# Editing an antibody Fv against an Enterobacterales cupin domain-containing protein

Target, a cupin domain-containing protein from Enterobacterales: MWQDPETGYLRRHVSPGEMPVDLVSVELPANTAVPMPAISYVSRRQLIWVIEGTLTFEAGTSTYEMAAGDCLELGDPADCVFRNKTTQGCRYAVIVLRPA

Starting Fv, with heavy chain (HC) and light chain (LC) each numbered sequentially: VH: QVQLLESGAVLARPGTSVKISCKASGFTFSKSAMHWVKQRPGQGLEWIGGNNLYYNESMYDPKFQGRVTITADTSTSTVFMELSSLRSEDTAVYYCARFKKGRFDYWGQGTLVTVSS VL: DIQMTQSPSSLSASVGDRVTITCKASQDISDILSWYQQKPEKAPKSLIYYADNLDDGVPSRFSGSGSGTDYTLTISSLQPEDFATYYCLQGYSSLRTFGGGTKVEIK

Computed backbone of the complex, before any changes:
């Protein structure tokens, strides 16, 4: 369990290390925005799957409003923001495929 | 009660170095990001850099890169800023501040550094 | 880095006036914009974060608005204690930058 001191989001790596995939559980506090630079996922395929609450995902010029159960595959690397606009916590998973 | 208490005023000569401190209380220091902000007399606020204690990483505005070092001591809940090769334009008040949720929510009282010839 | 252009640099106003101060960012900062009040000889005080969220203890006459590159601080009815210098800050980039400040003076 890891918490970012600037935003307060909680992150936990939940997948076994032997699989060529990383499954990361994220708890994003109410009324919180986490900017992420494009370089953080160059050469990787990633999915975002919202488990609970609402996530506003901003990538380049696109904005995706994601409800619980929604899943999005990230496109080409772009500067992005993970945002929780609500007064309740948001929980989502990030699935990262490691290159072969 | 969150408090940030900075060290006392400093008088320094050009070309020397100064190291000032900011002691934190009332919050979990190891779960914080501490920054320094400069203000010259009669001038605006200028971000210098910060230390994210979880990553144990420092970041600096390019204008200060190479002259400033920001460090922290978690055992004493203290963040430090060292500024070298002092110049007259370094005469300023230096604030420490905690960064959280996109802003500086708490500030120290400021430390006056005077660089005199 | 991201440049923040704050205007006006100064203004004169009377108690009771509605005051607006603007900040323009050189790129989209995704509402990660904060406002500060600083009185002479004092440390800055946080007023607003994420563009429009009032910090604890800040009077409701203060409000923030804007998106993308253009942001505004509004004081709906200026009070004697509001004569101060105001700054914006972008927190989107890890390289933080302040606006140049707006001094609000009594007319």
């Amino acid at each position: 369990m890891w918490q970012d001191p600037e935003t307060g989001y909680l992150r936990r790596h939940v997948s076994p290390g032997e699989m060529p995939v990383d499954l990361v559980s994220v708890e994003l506090p109410a009324n919180t925005a986490v900017p992420m630079p494009a370089i953080s996922y160059v050469s990787r395929r990633q999915l975002i799957w919202v488990i609970e609450g609402t996530l506003t995902f901003e990538a380049g010029t696109s904005t995706y409003e994601m409800a619980a159960g929604d899943c999005l595959e990230l496109g080409d690397p772009a500067d992005c923001v993970f945002r929780n606009k609500t007064t309740q916590g948001c929980r989502y998973a990030v699935i990262v495929l490691r290159p072969a | 009660q969150v408090q940030l208490l900075e060290s006392g005023a400093v008088l320094a000569r050009p070309g020397t170095s100064v190291k000032i401190s900011c002691k934190a209380s009332g919050f979990t220091f190891s779960k914080s990001a501490m920054h320094w902000v400069k203000q010259r007399p009669g001038q605006g606020l200028e971000w210098i850099g910060g230390n994210n204690l979880y990553y144990n990483e420092s970041m600096y505005d390019p204008k200060f890169q190479g002259r400033v070092t920001i460090t922290a001591d978690t055992s004493t809940s203290t963040v430090f800023m060292e500024l070298s090769s002092l110049r007259s334009e370094d005469t300023a008040v230096y604030y420490c501040a905690r960064f959280k949720k996109g802003r500086f929510d708490y500030w120290g009282q400021g430390t006056l550094v005077t660089v005199s010839s | 880095d991201i440049q923040m252009t704050q205007s006006p640099s100064s203004l004169s106003a009377s108690v009771g006036d509605r005051v607006t101060i603007t900040c323009k960012a050189s790129q989209d900062i995704s509402d990660i914009l904060s406002w500060y009040q600083q009185k002479p000889e004092k440390a800055p005080k946080s007023l607003i974060y994420y563009a429009d969220n009032l910090d604890d203890g800040v009077p409701s006459r203060f409000s923030g608005s804007g998106s993308g590159t253009d942001y505004t601080l509004t004081i709906s009815s200026l009070q004697p204690e509001d004569f101060a210098t105001y700054y914006c800050l972008q927190g989107y980039s890890s390289l933080r930058t302040f606006g140049g400040g707006t001094k609000v003076e009594i007319k």

All structures and binding outcomes here are computed predictions, not assay results.

## 1. HC K31N + LC I32D

As far as predicted binding went, HC K31N + LC I32D was highly detrimental. In the starting design, HC K31 in CDR-H1 only grazed target Q3 and P5, while LC I32 in CDR-L1 packed against target A33 and P35. The mutant could not be placed reliably on the target. A charged aspartate would suit that nonpolar patch poorly, although the two edits were not tested separately.

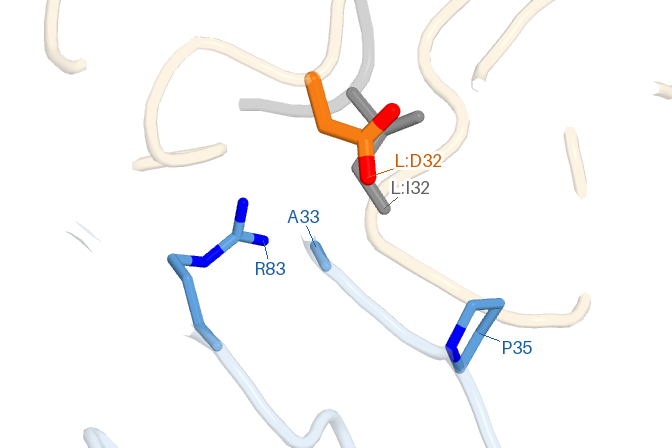
LC I32D near target A33, P35 and R83, with the old side chain in gray, the new one in orange and target residues in blue. Throughout, dashed lines are the polar contacts of just the one model drawn; a bond that most other predictions lack is treated as absent in the text.

## 2. LC Y50F

Introduced into the starting design, LC Y50F lowered the predicted affinity. LC Y50 in CDR-L2 lay against target strand residues N31, T32 and A33 and hydrogen-bonded to the A33 backbone. Phenylalanine kept the packing but lost that bond, and LC N53 also lost its hydrogen bond to target N31. The tyrosine hydroxyl appeared to supply an anchor that the ring alone could not.

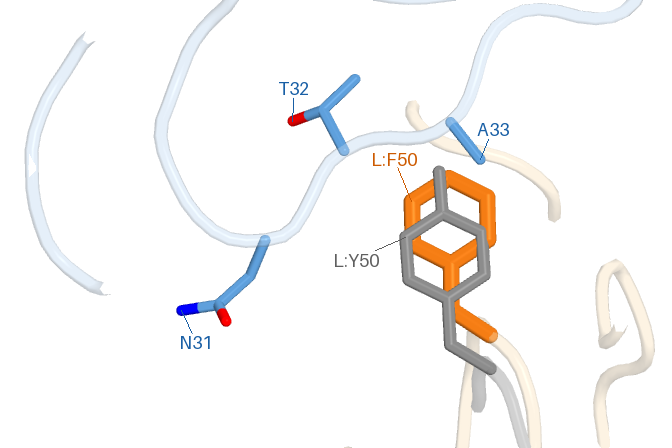
LC Y50F beside target N31, T32 and A33.

## 3. LC S30D

The binder bearing LC S30D was predicted to stick far less well than the starting design. LC S30 in CDR-L1 hydrogen-bonded to target E58 and, through a backbone interaction, to target R83. With aspartate, no dependable bound arrangement emerged. Serine can donate a hydrogen bond to glutamate, whereas aspartate normally cannot, and its extra bulk and negative charge may also have fitted badly.

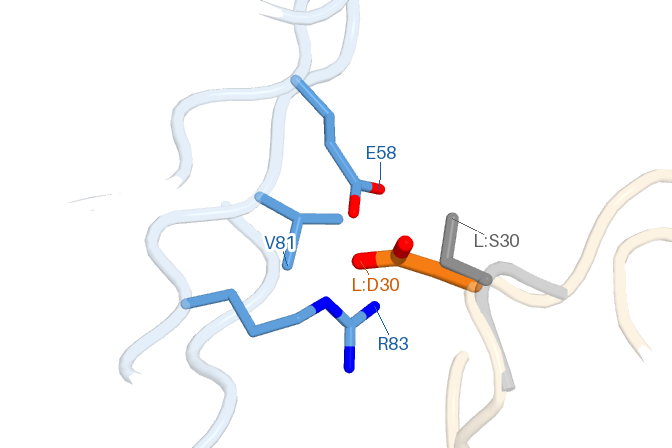
LC S30D, overlaid on the earlier design's pose, with target E58, V81 and R83.

## 4. LC R96Y

Mutant LC R96Y behaved as a severely compromised binder in the predictions. LC R96 in CDR-L3 formed a salt bridge with target E6, a loop residue also contacted by HC A33, H35, F99 and K101. The tyrosine mutant had no trustworthy binding mode, probably because that enclosed glutamate had lost its positive partner.

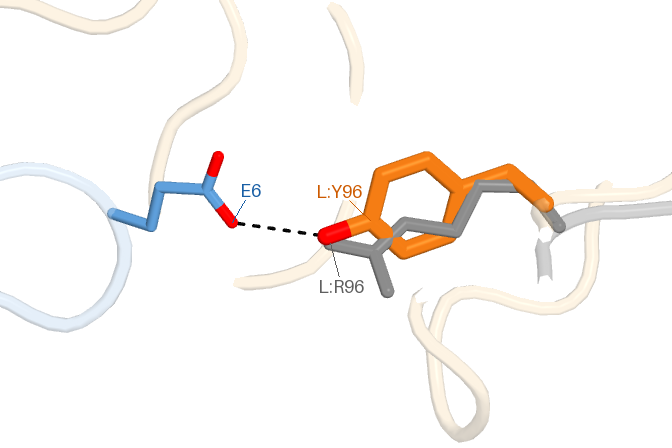
LC R96Y next to target E6.

## 5. HC L53V + Y54D

For predicted binding, HC L53V + Y54D was beneficial, and it became the best design so far. In CDR-H2, neither leucine nor valine at HC 53 made lasting contact with the target. HC Y54 had packed against target W2 and P5, while aspartate made no stable contact, and neighbouring HC Y55 now packed on P5. Removing a large ring may have let the loop settle differently, but the contacts did not clearly explain the gain or assign it to either edit.

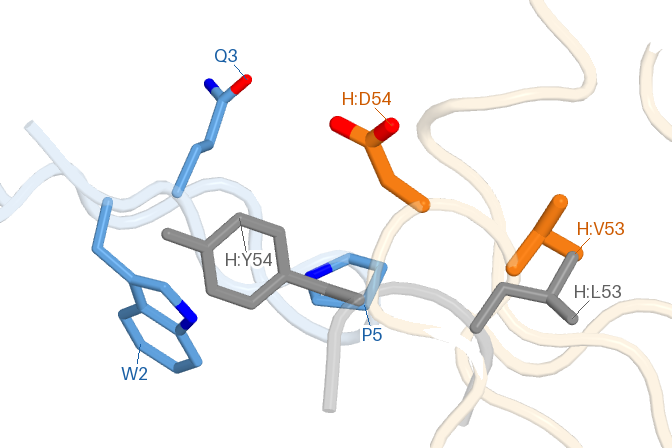
HC L53V and Y54D near target W2, Q3 and P5.

## 6. HC S32Y + Y55I + LC Y92F

Added to the best design so far, HC S32Y + Y55I + LC Y92F weakened the computed affinity and was dropped. HC 32 in CDR-H1 only brushed target P5 as either serine or tyrosine. HC Y55 had packed on target W2 and P5 and hydrogen-bonded to W2 and the Q3 backbone, whereas isoleucine merely skimmed W2. In CDR-L3, LC Y92F kept the packing on target P35 and added V81. The largest visible loss was at HC 55, but that did not establish it as the cause.

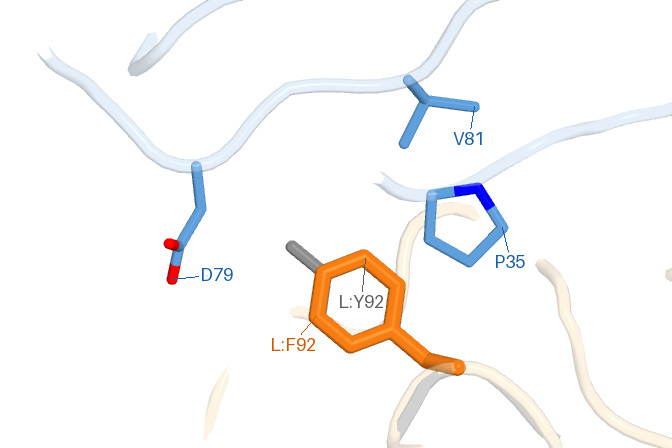
LC Y92F with target P35, D79 and V81.

## 7. HC S32W + Y55L + LC S30A

The binder carrying HC S32W + Y55L + LC S30A was expected to bind far worse than the best design so far. Its position on the target was uncertain, so no new contacts could be read. The edits put a bulky ring near target P5, replaced the HC tyrosine that engaged target W2, Q3 and P5, and removed the LC hydroxyl facing target E58. The last was a plausible culprit, given mutant 3, but was not isolated.

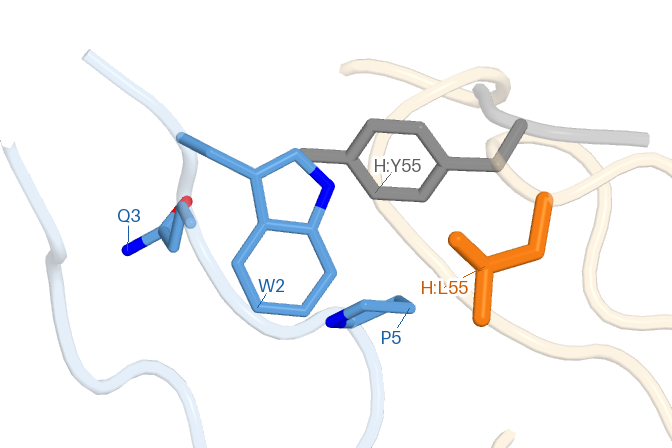
HC Y55L near target W2, Q3 and P5.

## 8. LC S30N

Mutant LC S30N was modelled as a much poorer binder than the best design so far. Where serine had hydrogen-bonded to target E58 and R83, asparagine yielded no convincing complex. Asparagine is neutral and can donate hydrogen bonds, so charge repulsion was unlikely to be the whole problem at this position. Together with the aspartate and alanine mutants, this suggested a need for serine's short reach and its hydroxyl.

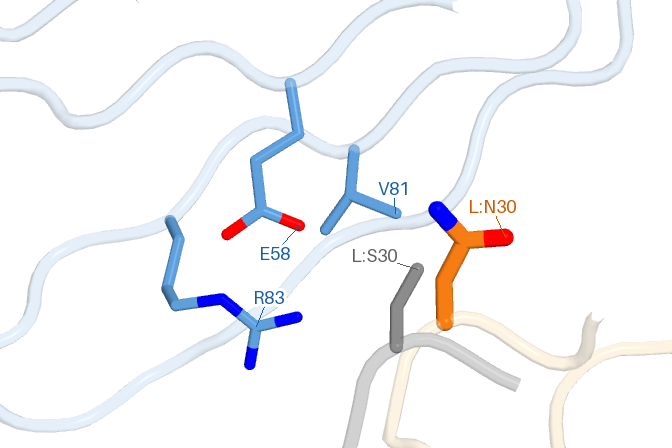
LC S30N beside target E58, V81 and R83.

## 9. HC Y55S

In terms of predicted binding, HC Y55S was beneficial, and it was carried forward on top of HC L53V + Y54D. Serine gave up the tyrosine's packing and hydrogen bonds around target W2, Q3 and P5, and HC A33 stopped packing on target E6. These losses did not explain the improvement. They did show that HC Y55 was dispensable, so its lost contacts alone were unlikely to account for mutants 6 and 7. A small polar residue may simply have suited this loop.

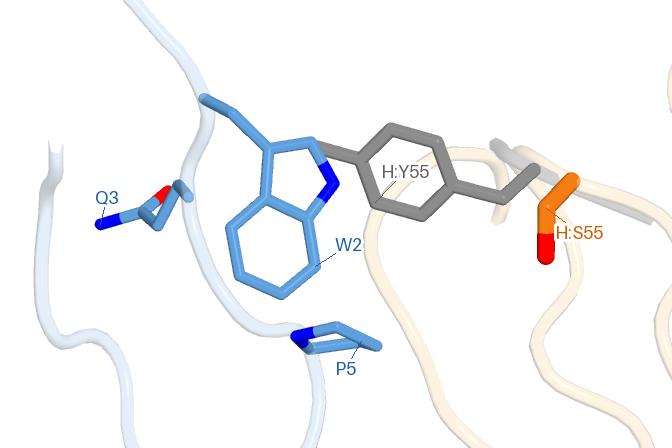
HC Y55S near target W2, Q3 and P5.

## 10. HC K101E + LC Y92E

Introduced into the best design so far, HC K101E + LC Y92E sharply reduced the predicted affinity. HC K101 in CDR-H3 had paired its backbone with that of target E6, hydrogen-bonded to the backbones of target A30 and N31, and packed on T32. LC Y92 had rested on target P35. The mutant found no reliable placement. Glutamate cannot donate to backbone carbonyls as lysine can, and it is a poor partner for a proline ring, so either edit could have been responsible.

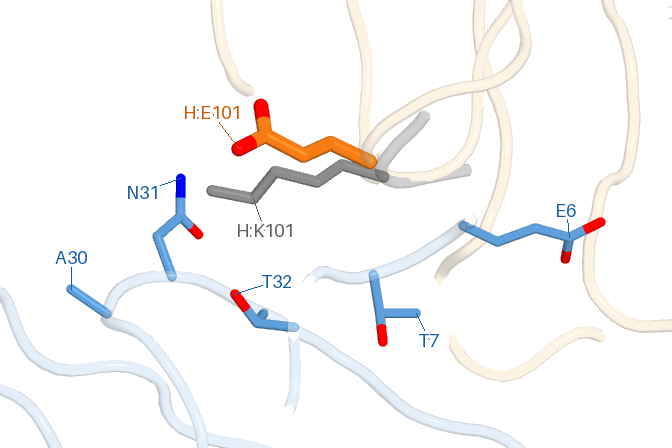
HC K101E, overlaid on the earlier design's pose, with target E6, T7, A30, N31 and T32.

## 11. HC H35Y + N52I + K100L

The binder bearing HC H35Y + N52I + K100L was predicted to stick better than the best design so far, and replaced it. In CDR-H1, HC H35 by now only grazed target E6, while tyrosine hydrogen-bonded to it. In CDR-H2, HC N52I extended the packing from target P5 to E6. In CDR-H3, HC K100L traded a glancing contact with E6 for packing on target T7. HC A33 also regained its contact with E6. Together the edits seemed to wrap this target loop more closely, pairing a hydrogen-bond donor with nonpolar surfaces.

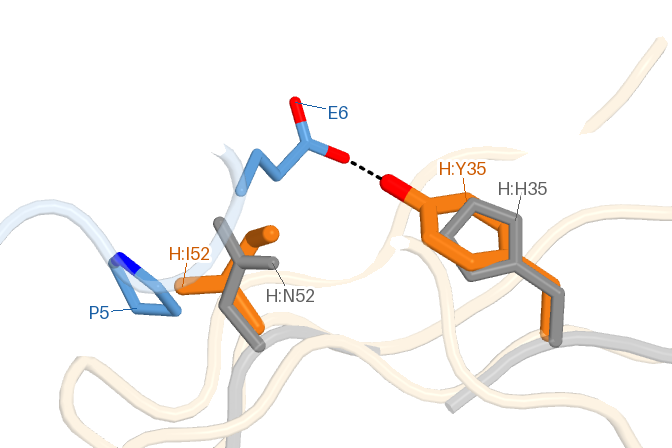
HC H35Y and N52I with target P5 and E6.

## 12. LC Y50F

Mutant LC Y50F, made on this newer background, behaved as a far weaker binder in the model. The ring again stayed against target N31, T32 and A33 while the hydrogen bond to the A33 backbone disappeared. The bonds from LC N53 to target N31 and from HC K101 to its backbone went too. That wider disruption may explain why the penalty was larger than in mutant 2.

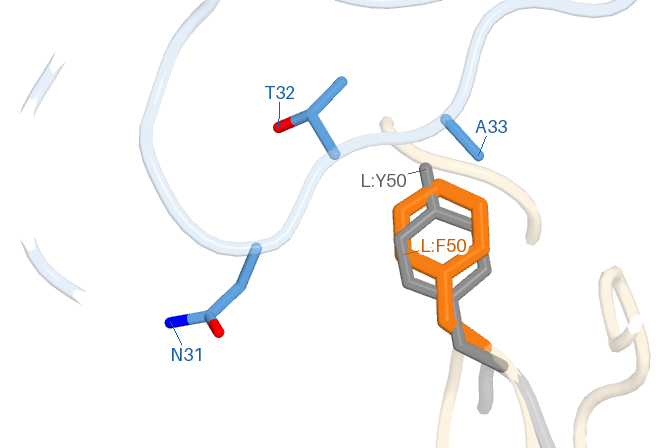
LC Y50F against target N31, T32 and A33.

## 13. LC D31Y + R96N

As far as computed binding went, LC D31Y + R96N was strongly detrimental. LC D31 in CDR-L1 had only lightly contacted target R83, while LC R96 held the salt bridge to target E6. No credible bound structure emerged. As in mutant 4, a neutral residue at LC 96 probably left E6 without its countercharge, although the bulky tyrosine at LC 31 may have contributed.

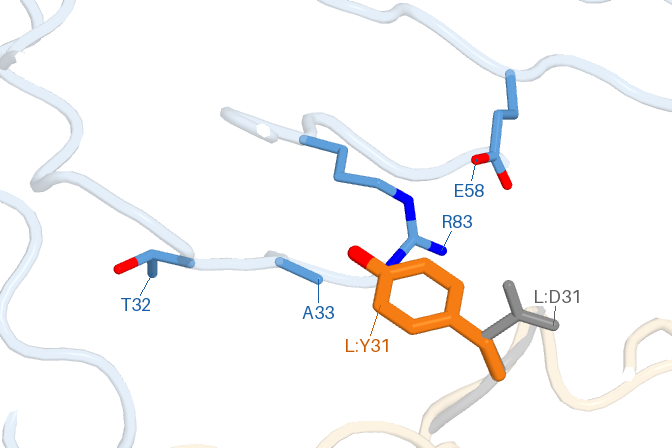
LC D31Y, overlaid on the earlier design's pose, with target T32, A33, E58 and R83.

## 14. LC N53T

Added to the best design so far, LC N53T left the predicted affinity about the same and was not kept. In CDR-L2, the asparagine's hydrogen bond to target N31 gave way to a faint contact from threonine. That bond evidently mattered little, which suggested that its loss was not the main cost of LC Y50F.

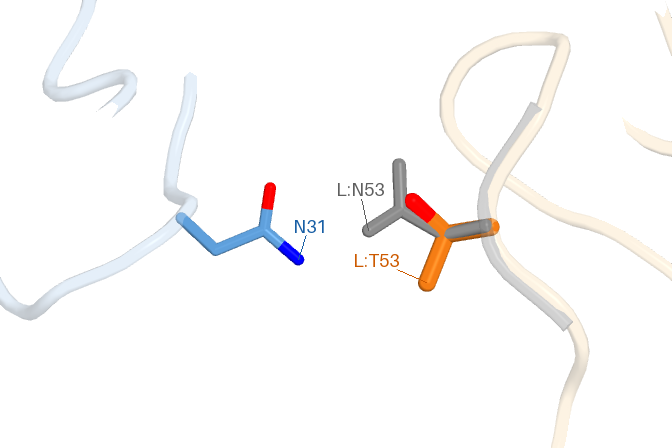
LC N53T beside target N31.

## 15. HC L100A

The binder bearing HC L100A was expected to stick less well than the best design so far. Leucine had packed on target T7, whereas alanine only brushed target E6. Leucine's reach therefore seemed useful, though a comparison with alanine could not apportion the gain among the edits of mutant 11.

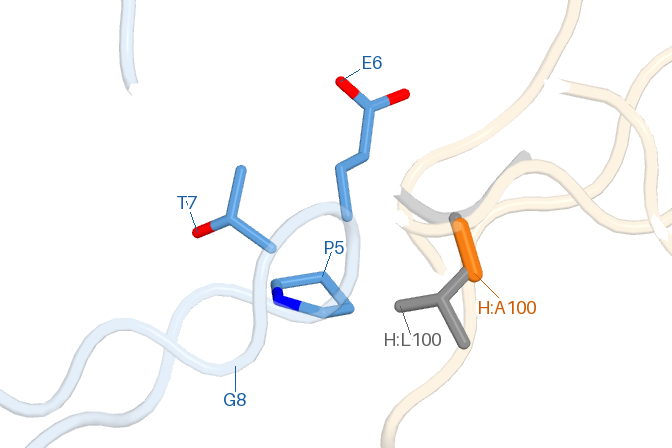
HC L100A near target P5, E6, T7 and G8.

## What this target wants from a binder

The best design overall was mutant 11, carrying HC H35Y + N52I + L53V + Y54D + Y55S + K100L and an unchanged LC. It was predicted to bind far better than the starting design, with a confidently modelled interface.

Final sequence: VH: QVQLLESGAVLARPGTSVKISCKASGFTFSKSAMYWVKQRPGQGLEWIGGNIVDSNESMYDPKFQGRVTITADTSTSTVFMELSSLRSEDTAVYYCARFLKGRFDYWGQGTLVTVSS VL: DIQMTQSPSSLSASVGDRVTITCKASQDISDILSWYQQKPEKAPKSLIYYADNLDDGVPSRFSGSGSGTDYTLTISSLQPEDFATYYCLQGYSSLRTFGGGTKVEIK

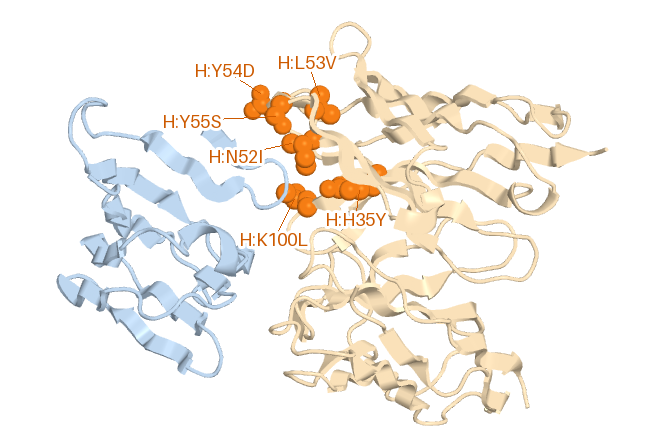
The whole final complex, with the target in pale blue, the binder in pale orange and side chains that differ from the start as orange spheres.

The predictions favored enclosing the target's P5, E6 and T7 loop. Target E6 was best served by the positive charge of LC R96 and a hydrogen bond from HC Y35, with HC A33, I52 and F99 packing around it and a sizeable nonpolar HC L100 reaching T7. Near target W2, small polar residues at HC 54 and 55 were preferred to the original tyrosines, and HC D54 hydrogen-bonded to W2 in the final model.

Along target A30 to P35, the predictions favored the ring and hydroxyl of LC Y50, and the best design retained HC K101 for backbone hydrogen bonds and LC I32 and Y92 for packing. Target E58 and R83 called for the small hydroxyl side chain of LC S30, while LC 53 tolerated threonine.

The predictions argued against replacing LC S30, neutralizing LC R96, removing the LC Y50 hydroxyl or shrinking HC L100 to alanine. Acidic residues at LC 32, LC 92 and HC 101 also looked unfavorable, though they were tested only alongside other edits.